Designing an antibody Fv against a HicB family antitoxin

The target is a type II toxin-antitoxin system HicB family antitoxin from Betaproteobacteria: MVTFMAFVRRQADGSCTVEFPDLPGCVAVAAHPEHAGALAGDELARYLAALTQFGEPIPKPSSNAQLAHDPRRGNAELVAFGIDPRLLGLAHALTYHTL

The starting Fv is: VH: DVQLQQSGAELVRPGASVKLSCKASGYLTGYYPLHWVKQTPVHGLEWIGAIRPVAGSTAYSQKFKGKATKTADKSSSTAYMELRSLTSEDSAVYYCTIEVHFVDRGLYWGQGTLVTVSS VL: DIVMTQSPKSMSMSVGERVTLSCKASENVGRDVSWYQQKPEQSPKLLIYGASNRATGVPDRFTGSGSATDFTLTLSSVQAEDLADYYCGQELNLPLTFGAGTKLELK

Predicted structure:
Amino acid sequence: MVTFMAFVRRQADGSCTVEFPDLPGCVAVAAHPEHAGALAGDELARYLAALTQFGEPIPKPSSNAQLAHDPRRGNAELVAFGIDPRLLGLAHALTYHTL
Amino acid sequence: DVQLQQSGAELVRPGASVKLSCKASGYLTGYYPLHWVKQTPVHGLEWIGAIRPVAGSTAYSQKFKGKATKTADKSSSTAYMELRSLTSEDSAVYYCTIEVHFVDRGLYWGQGTLVTVSS
Amino acid sequence: DIVMTQSPKSMSMSVGERVTLSCKASENVGRDVSWYQQKPEQSPKLLIYGASNRATGVPDRFTGSGSATDFTLTLSSVQAEDLADYYCGQELNLPLTFGAGTKLELK
Repeated sequence: MVTFMAFVRRQADGSCTVEFPDLPGCVAVAAHPEHAGALAGDELARYLAALTQFGEPIPKPSSNAQLAHDPRRGNAELVAFGIDPRLLGLAHALTYHTL
Repeated sequence: DVQLQQSGAELVRPGASVKLSCKASGYLTGYYPLHWVKQTPVHGLEWIGAIRPVAGSTAYSQKFKGKATKTADKSSSTAYMELRSLTSEDSAVYYCTIEVHFVDRGLYWGQGTLVTVSS
Repeated sequence: DIVMTQSPKSMSMSVGERVTLSCKASENVGRDVSWYQQKPEQSPKLLIYGASNRATGVPDRFTGSGSATDFTLTLSSVQAEDLADYYCGQELNLPLTFGAGTKLELK
């Protein structure tokens, strides 16, 4: 299991943004917070699949401790997303969980 | 919103090369793959290849390997596709498209560039 | 390569009729199918993404459904401005692949 940490922010309009600091541009926006996990997990898996399809290396995930003090975090909640490394590059077999 | 502005129509001779451009604007567009798609009446919509502008990494359809070369200028958010050794079979409308996941997951299309190869 | 097969090739309908367009993938694409509308002399326009989500500004009469290999686009009540070619495409794997399209004509 490979784990990427995400910054999760609640917006004033009730929507939720999820941003992966180790994966520049990997962002999900959920109109309702209860959908944020699924949408972000789906975006994470597709982003990693795209890296593989384009021959780019998968970045080493930062630790919780490194990101806890990252200035980009601000008031964001840190949430862990796990992905099975055997599924990287398998565009339809996405698995994630929050920790 | 994402907007894609493509270069103007091209009239070229067989054996020549042409370089098409696609300027993408909008939030985070440099991080998403930008695809090139050919449209002809005979073959419909055909994927040529793609580039991830921030990294410059590319992928190509096997059919178009050696025909098409893609580059990007990430500072200007512009992708380029060069078609070489043109024949009449290369006459088509060429689209750039982008898959943007933070809004919608489908493809957003440029207006298309008509390439006409004639002697 | 994932082959996308659309049917019918064309159909003629009257305003107000219900229309169902079919798209079948040669292998499981999950929900990674989009539908596009192309009016004469225009570029394709996104209608539906993720099998069933309407893109911004798309009228409620357009409904997408399906998963895995079988997908449909339904117009609940065809309007005159819906005259166009309709394409499905999969965004799961490279190469991106598209159906041959369905031409919608009004009687």

The site includes a helical stretch of the target bearing Glu43, Arg46, Gln53 and Phe54, the loop residues Pro24, Gly25 and Glu56, and the strand residues Val27 and Val29. Binder residues are marked VH or VL and numbered sequentially along each chain; unmarked residues belong to the target. All structures here are computer models, and the effects on binding are predicted from them rather than measured. Each variant is built on and compared with the current lead, initially the starting Fv.

What happens on changing VH Arg52 to Tyr and VH Ser57 to Tyr? Both original residues lie against Phe54 and Glu56, with the arginine salt-bridged and the serine hydrogen-bonded to Glu56. The pair is predicted to be severely damaging. The Fv takes a different pose, with VH Tyr52 against Tyr47, Ala50 and Phe54, and VH Tyr57 against Leu51, Phe54 and Glu56. The added bulk probably cannot replace two polar bonds to the carboxylate.

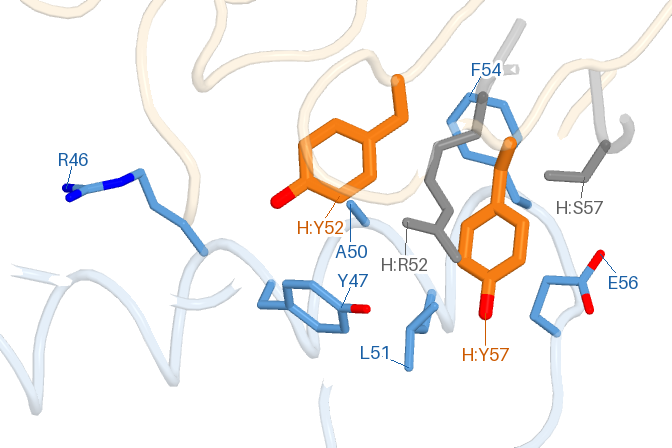
VH Arg52 to Tyr and VH Ser57 to Tyr near Tyr47, Phe54 and Glu56, with old side chains gray, new ones orange and target residues blue. Here and below, any dashes link polar atoms that lie close in one sampled model; the discussion ignores those that don't recur across predictions.

How does a variant combining VH Glu99 to Arg, VH Val100 to Asp and VH Phe102 to Ile fare? Of these CDR-H3 residues, the first two have no steady target contact, and the phenylalanine grazes Val27 and Val29. The combination is expected to help and becomes the current lead. VH Arg99 forms a salt bridge with Glu43 and rests against Arg46 despite their like charges. VH Ile102 settles onto both valines, while VH Asp100 makes no lasting contact. Charge pairing and hydrophobic fit may both contribute, but this variant cannot separate them.

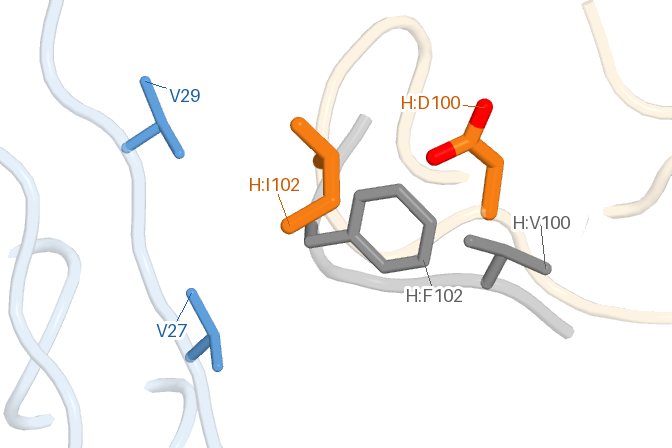
VH Phe102 to Ile and VH Val100 to Asp, with Val27 and Val29.

In CDR-H1, VH Tyr32 now only brushes Gly25. What does VH Tyr32 to Phe do? It is predicted to be tolerated, without gain, and is not kept. The ring lightly touches Gly25, Cys26 and Tyr47, and elsewhere VL Leu92 meets His92. The hydroxyl appears dispensable.

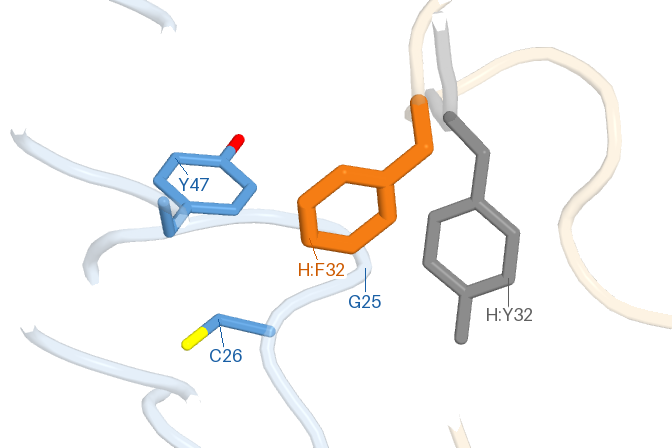
VH Tyr32 to Phe beside Gly25, Cys26 and Tyr47.

What about VH Arg105 to Leu, at a CDR-H3 position that skims Leu39 and Glu43? This change is computed to be unfavorable, so the arginine stays. Leucine has no steady target contact, although VL Leu92 again reaches His92. Such faint contacts explain little, but a positive charge may suit the acidic patch around Asp42 and Glu43.

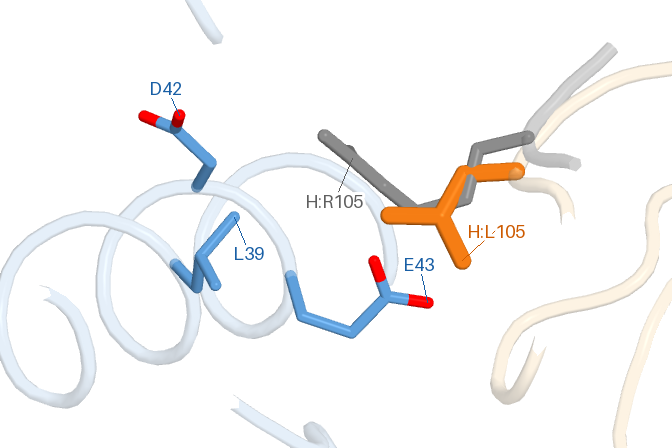
VH Arg105 to Leu with Leu39, Asp42 and Glu43.

VH His101, also in CDR-H3, sits against Glu43 and hydrogen-bonds to it. What follows from VH His101 to Pro? The change is predicted to stabilize the complex and is carried forward. Proline gives up the hydrogen bond and only grazes Val27 and Glu43, while VL Leu92 picks up His92, as it does in variants that bring no gain. The contacts do not explain the benefit; proline may hold the loop in a useful shape.

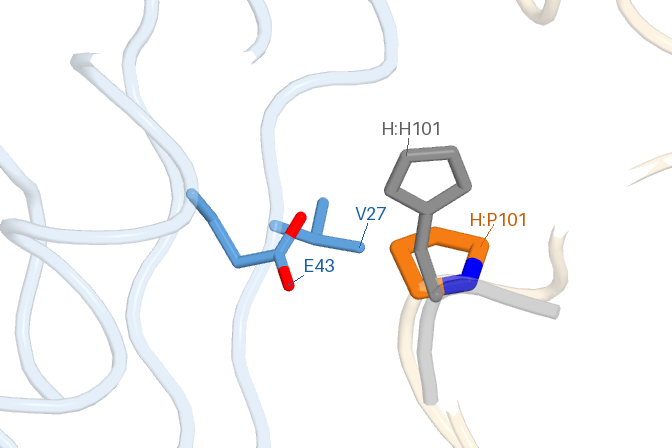
VH His101 to Pro near Val27 and Glu43.

Does VL Glu91 to Asp matter, given that this CDR-L3 glutamate scarcely reaches Arg46? The computed effect is neutral, and glutamate remains. Aspartate gains a salt bridge and a backbone hydrogen bond with Arg46, but the cost of stripping water from the charges may offset them.

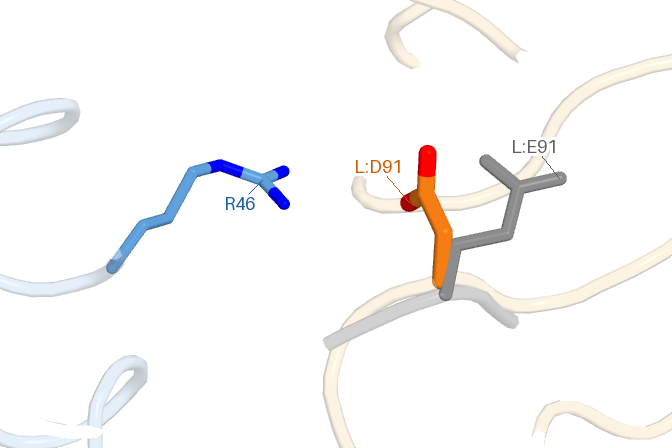
VL Glu91 to Asp beside Arg46.

What is the effect of VH Tyr32 to Trp, where tyrosine lightly touches Gly25 and Val27? By the model, this variant is about as likely to bind as the current lead, which stands. Tryptophan hydrogen-bonds to the Gly25 backbone, yet the choice of aromatic ring here seems to matter little.

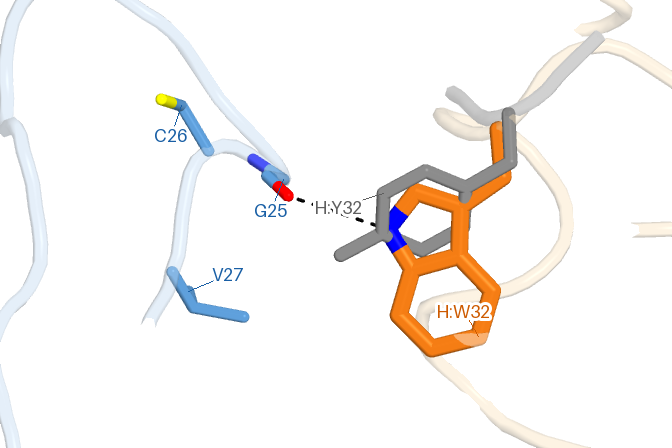
VH Tyr32 to Trp with Gly25, Cys26 and Val27.

VH Ala59 in CDR-H2 rests on Phe54, and VL Leu94 in CDR-L3 on Gln53 and Phe54. How do VH Ala59 to Pro and VL Leu94 to His perform together? They are expected to hurt, and neither is kept. The packing persists, VL His94 adds a backbone hydrogen bond with Gln53, and VH Ala55 meets Glu56, so the contacts offer no clear cause. Proline may strain the backbone, or polar histidine may suit Phe54 less well than leucine does.

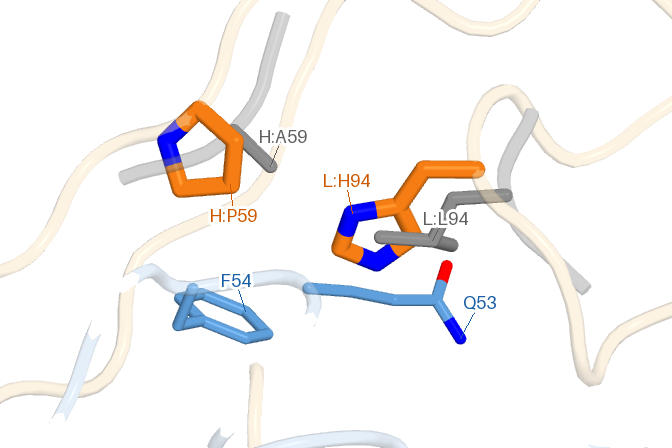
VL Leu94 to His and VH Ala59 to Pro around Gln53 and Phe54.

What comes of pairing VH Ser57 to Asn with VH Pro101 to Tyr? The serine contacts Phe54 and hydrogen-bonds to Glu56, while the proline skims Val27 and Glu43. This variant is far less likely to bind, by the model, and is dropped. It cannot be placed reliably on the target, so its contacts are unknown. Either larger side chain might crowd the interface.

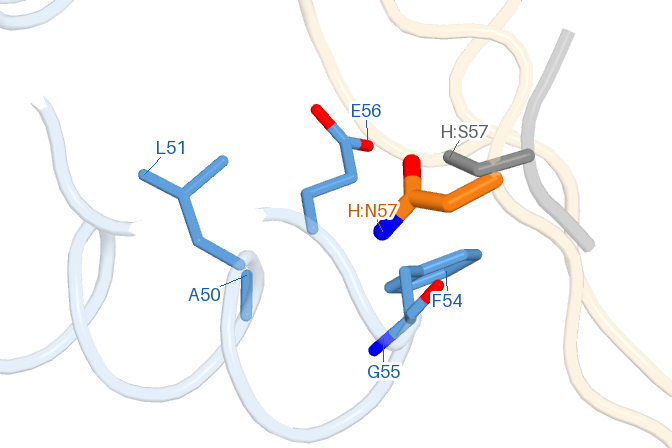
VH Ser57 to Asn near Phe54 and Glu56, with the variant overlaid on the current lead's pose.

How does the complex respond to VL Glu27 to Gln, at a CDR-L1 position with no steady target contact? Predicted binding is essentially unchanged, and the current lead stays. Glutamine does not engage the target either, which probably explains why removing the charge matters so little.

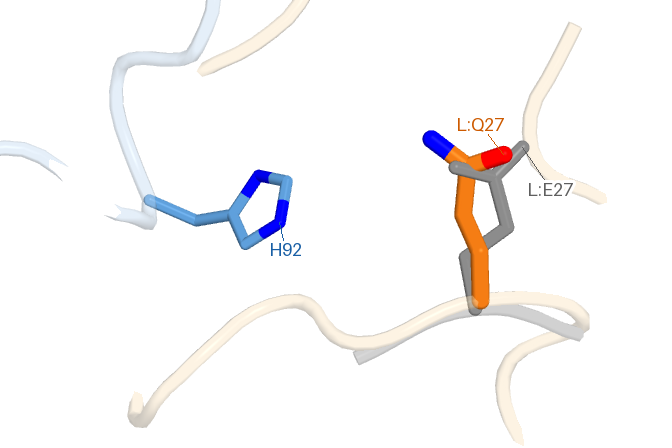
VL Glu27 to Gln, shown with His92.

VH Arg99 pairs with Glu43 and lies against Arg46. What does VH Arg99 to Thr bring? It is predicted to destabilize the complex greatly, so arginine is retained. Threonine loses both contacts, and although VH Tyr32 now hydrogen-bonds to Glu43 and VH Leu28 meets Gly25, these do not compensate. Arginine's reach and charge appear central to this interface.

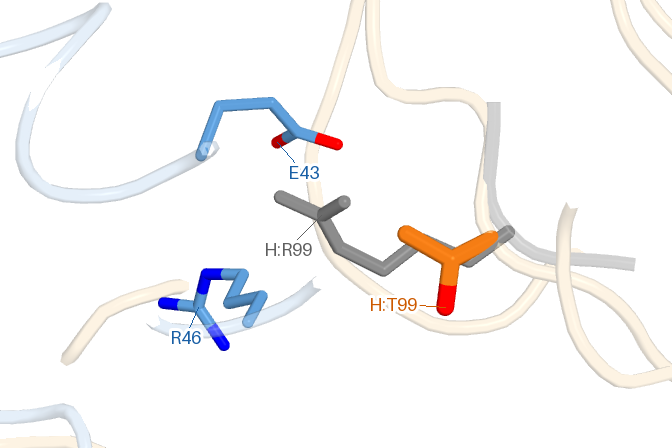
VH Arg99 to Thr with Glu43 and Arg46.

What about VL Leu94 to Pro, replacing a side chain that spans Gln53 and Phe54? The change is computed to be unfavorable and is discarded. Proline keeps the contact with Gln53 but loses Phe54, suggesting that hydrophobic cover for this ring matters. Histidine reaches Phe54 in the earlier double variant, so contact alone may not suffice.

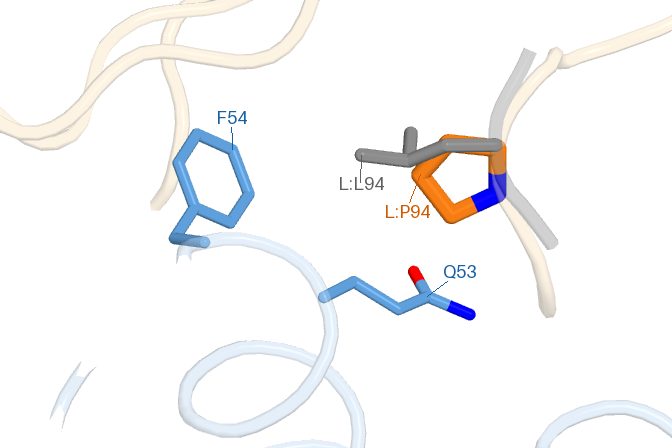
VL Leu94 to Pro beside Gln53 and Phe54.

In CDR-H1, VH Gly30 has no steady target contact and VH Tyr32 brushes Gly25 and Val27. How do VH Gly30 to Ile and VH Tyr32 to Gln fare? Together they are predicted to be advantageous, and both enter the current lead. Isoleucine makes no lasting contact and glutamine only grazes Gly25, leaving the gain unexplained by contacts. An altered loop shape is possible, and neither change can be credited alone.

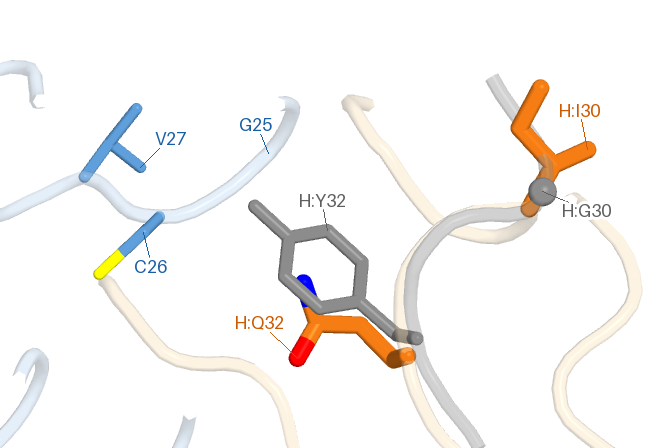
VH Tyr32 to Gln and VH Gly30 to Ile, with Gly25, Cys26 and Val27.

What results from VH Ala55 to Ser with VL Glu91 to Asp? The CDR-H2 alanine just reaches Glu56, and the VL glutamate now has no steady contact. The pair is predicted to be tolerated but no better, and is not adopted. Serine hydrogen-bonds to Glu56, and aspartate skims Arg46. Glu56 already has polar partners, so another may add little.

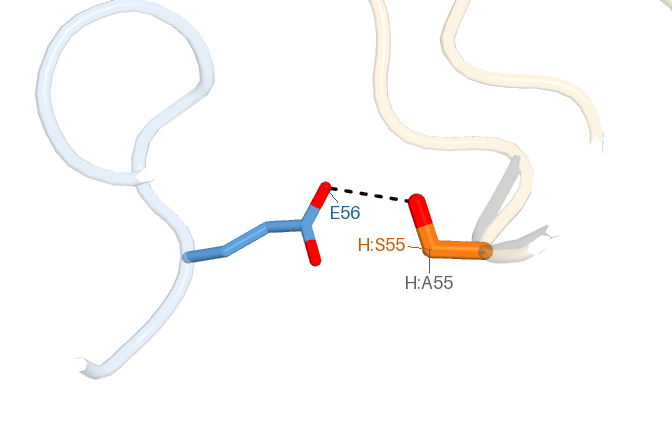
VH Ala55 to Ser next to Glu56.

What does VL Glu91 to Asp do alone in this lead, where the glutamate lacks a steady target partner? It is again computed to be neutral and is left out. The salt bridge and backbone hydrogen bond with Arg46 reappear, but VL Asp32 comes close to the like-charged Asp42. Repulsion or lost hydration may cancel the benefit.

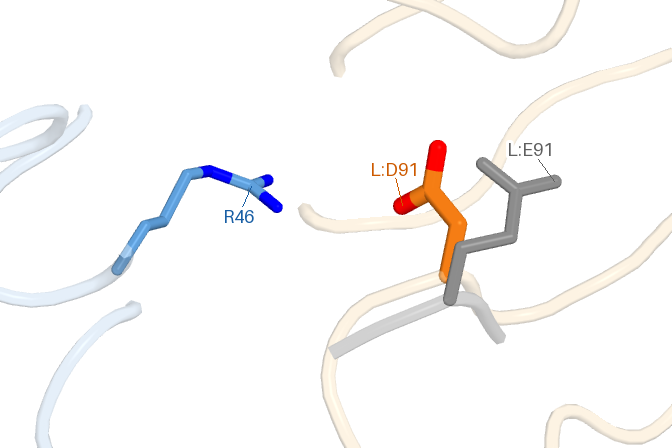
VL Glu91 to Asp, shown with Arg46.

The best design carries VH Gly30 to Ile, VH Tyr32 to Gln, VH Glu99 to Arg, VH Val100 to Asp, VH His101 to Pro and VH Phe102 to Ile, with VL unchanged. By the model, it is far more likely to bind than the starting Fv, and its interface is predicted with confidence.

Its sequence is: VH: DVQLQQSGAELVRPGASVKLSCKASGYLTIYQPLHWVKQTPVHGLEWIGAIRPVAGSTAYSQKFKGKATKTADKSSSTAYMELRSLTSEDSAVYYCTIRDPIVDRGLYWGQGTLVTVSS VL: DIVMTQSPKSMSMSVGERVTLSCKASENVGRDVSWYQQKPEQSPKLLIYGASNRATGVPDRFTGSGSATDFTLTLSSVQAEDLADYYCGQELNLPLTFGAGTKLELK

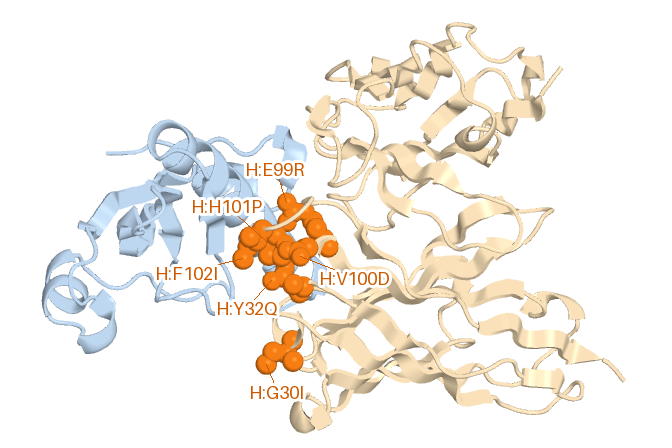
The whole final complex, with the target pale blue, the binder pale orange and side chains that differ from the start as orange spheres.

Against this target, the predictions favor complementary charges: VH Arg99 for Glu43, VH Arg52 supported by a small, hydrogen-bonding VH Ser57 for Glu56, and arginine over leucine at VH position 105. VL Asp32 pairs with Arg46, though no variant tests it. They also favor nonpolar cover, with VH Pro33, VH Ala50, VH Ala59 and VL Leu94 around Phe54, VH Leu28 on Val27, VH Ile102 on Val27 and Val29, and the ring of VH Tyr31 over Pro24 and Gly25. Proline suits VH position 101, and VH position 32 need not be aromatic, at least alongside VH Ile30.

The predictions argue against paired bulky rings at VH positions 52 and 57, a short neutral residue at VH position 99, and proline at VL position 94. Extra polar bonds to Gly25, Arg46 or Glu56 bring no predicted gain, so a new contact should not be assumed to improve a design.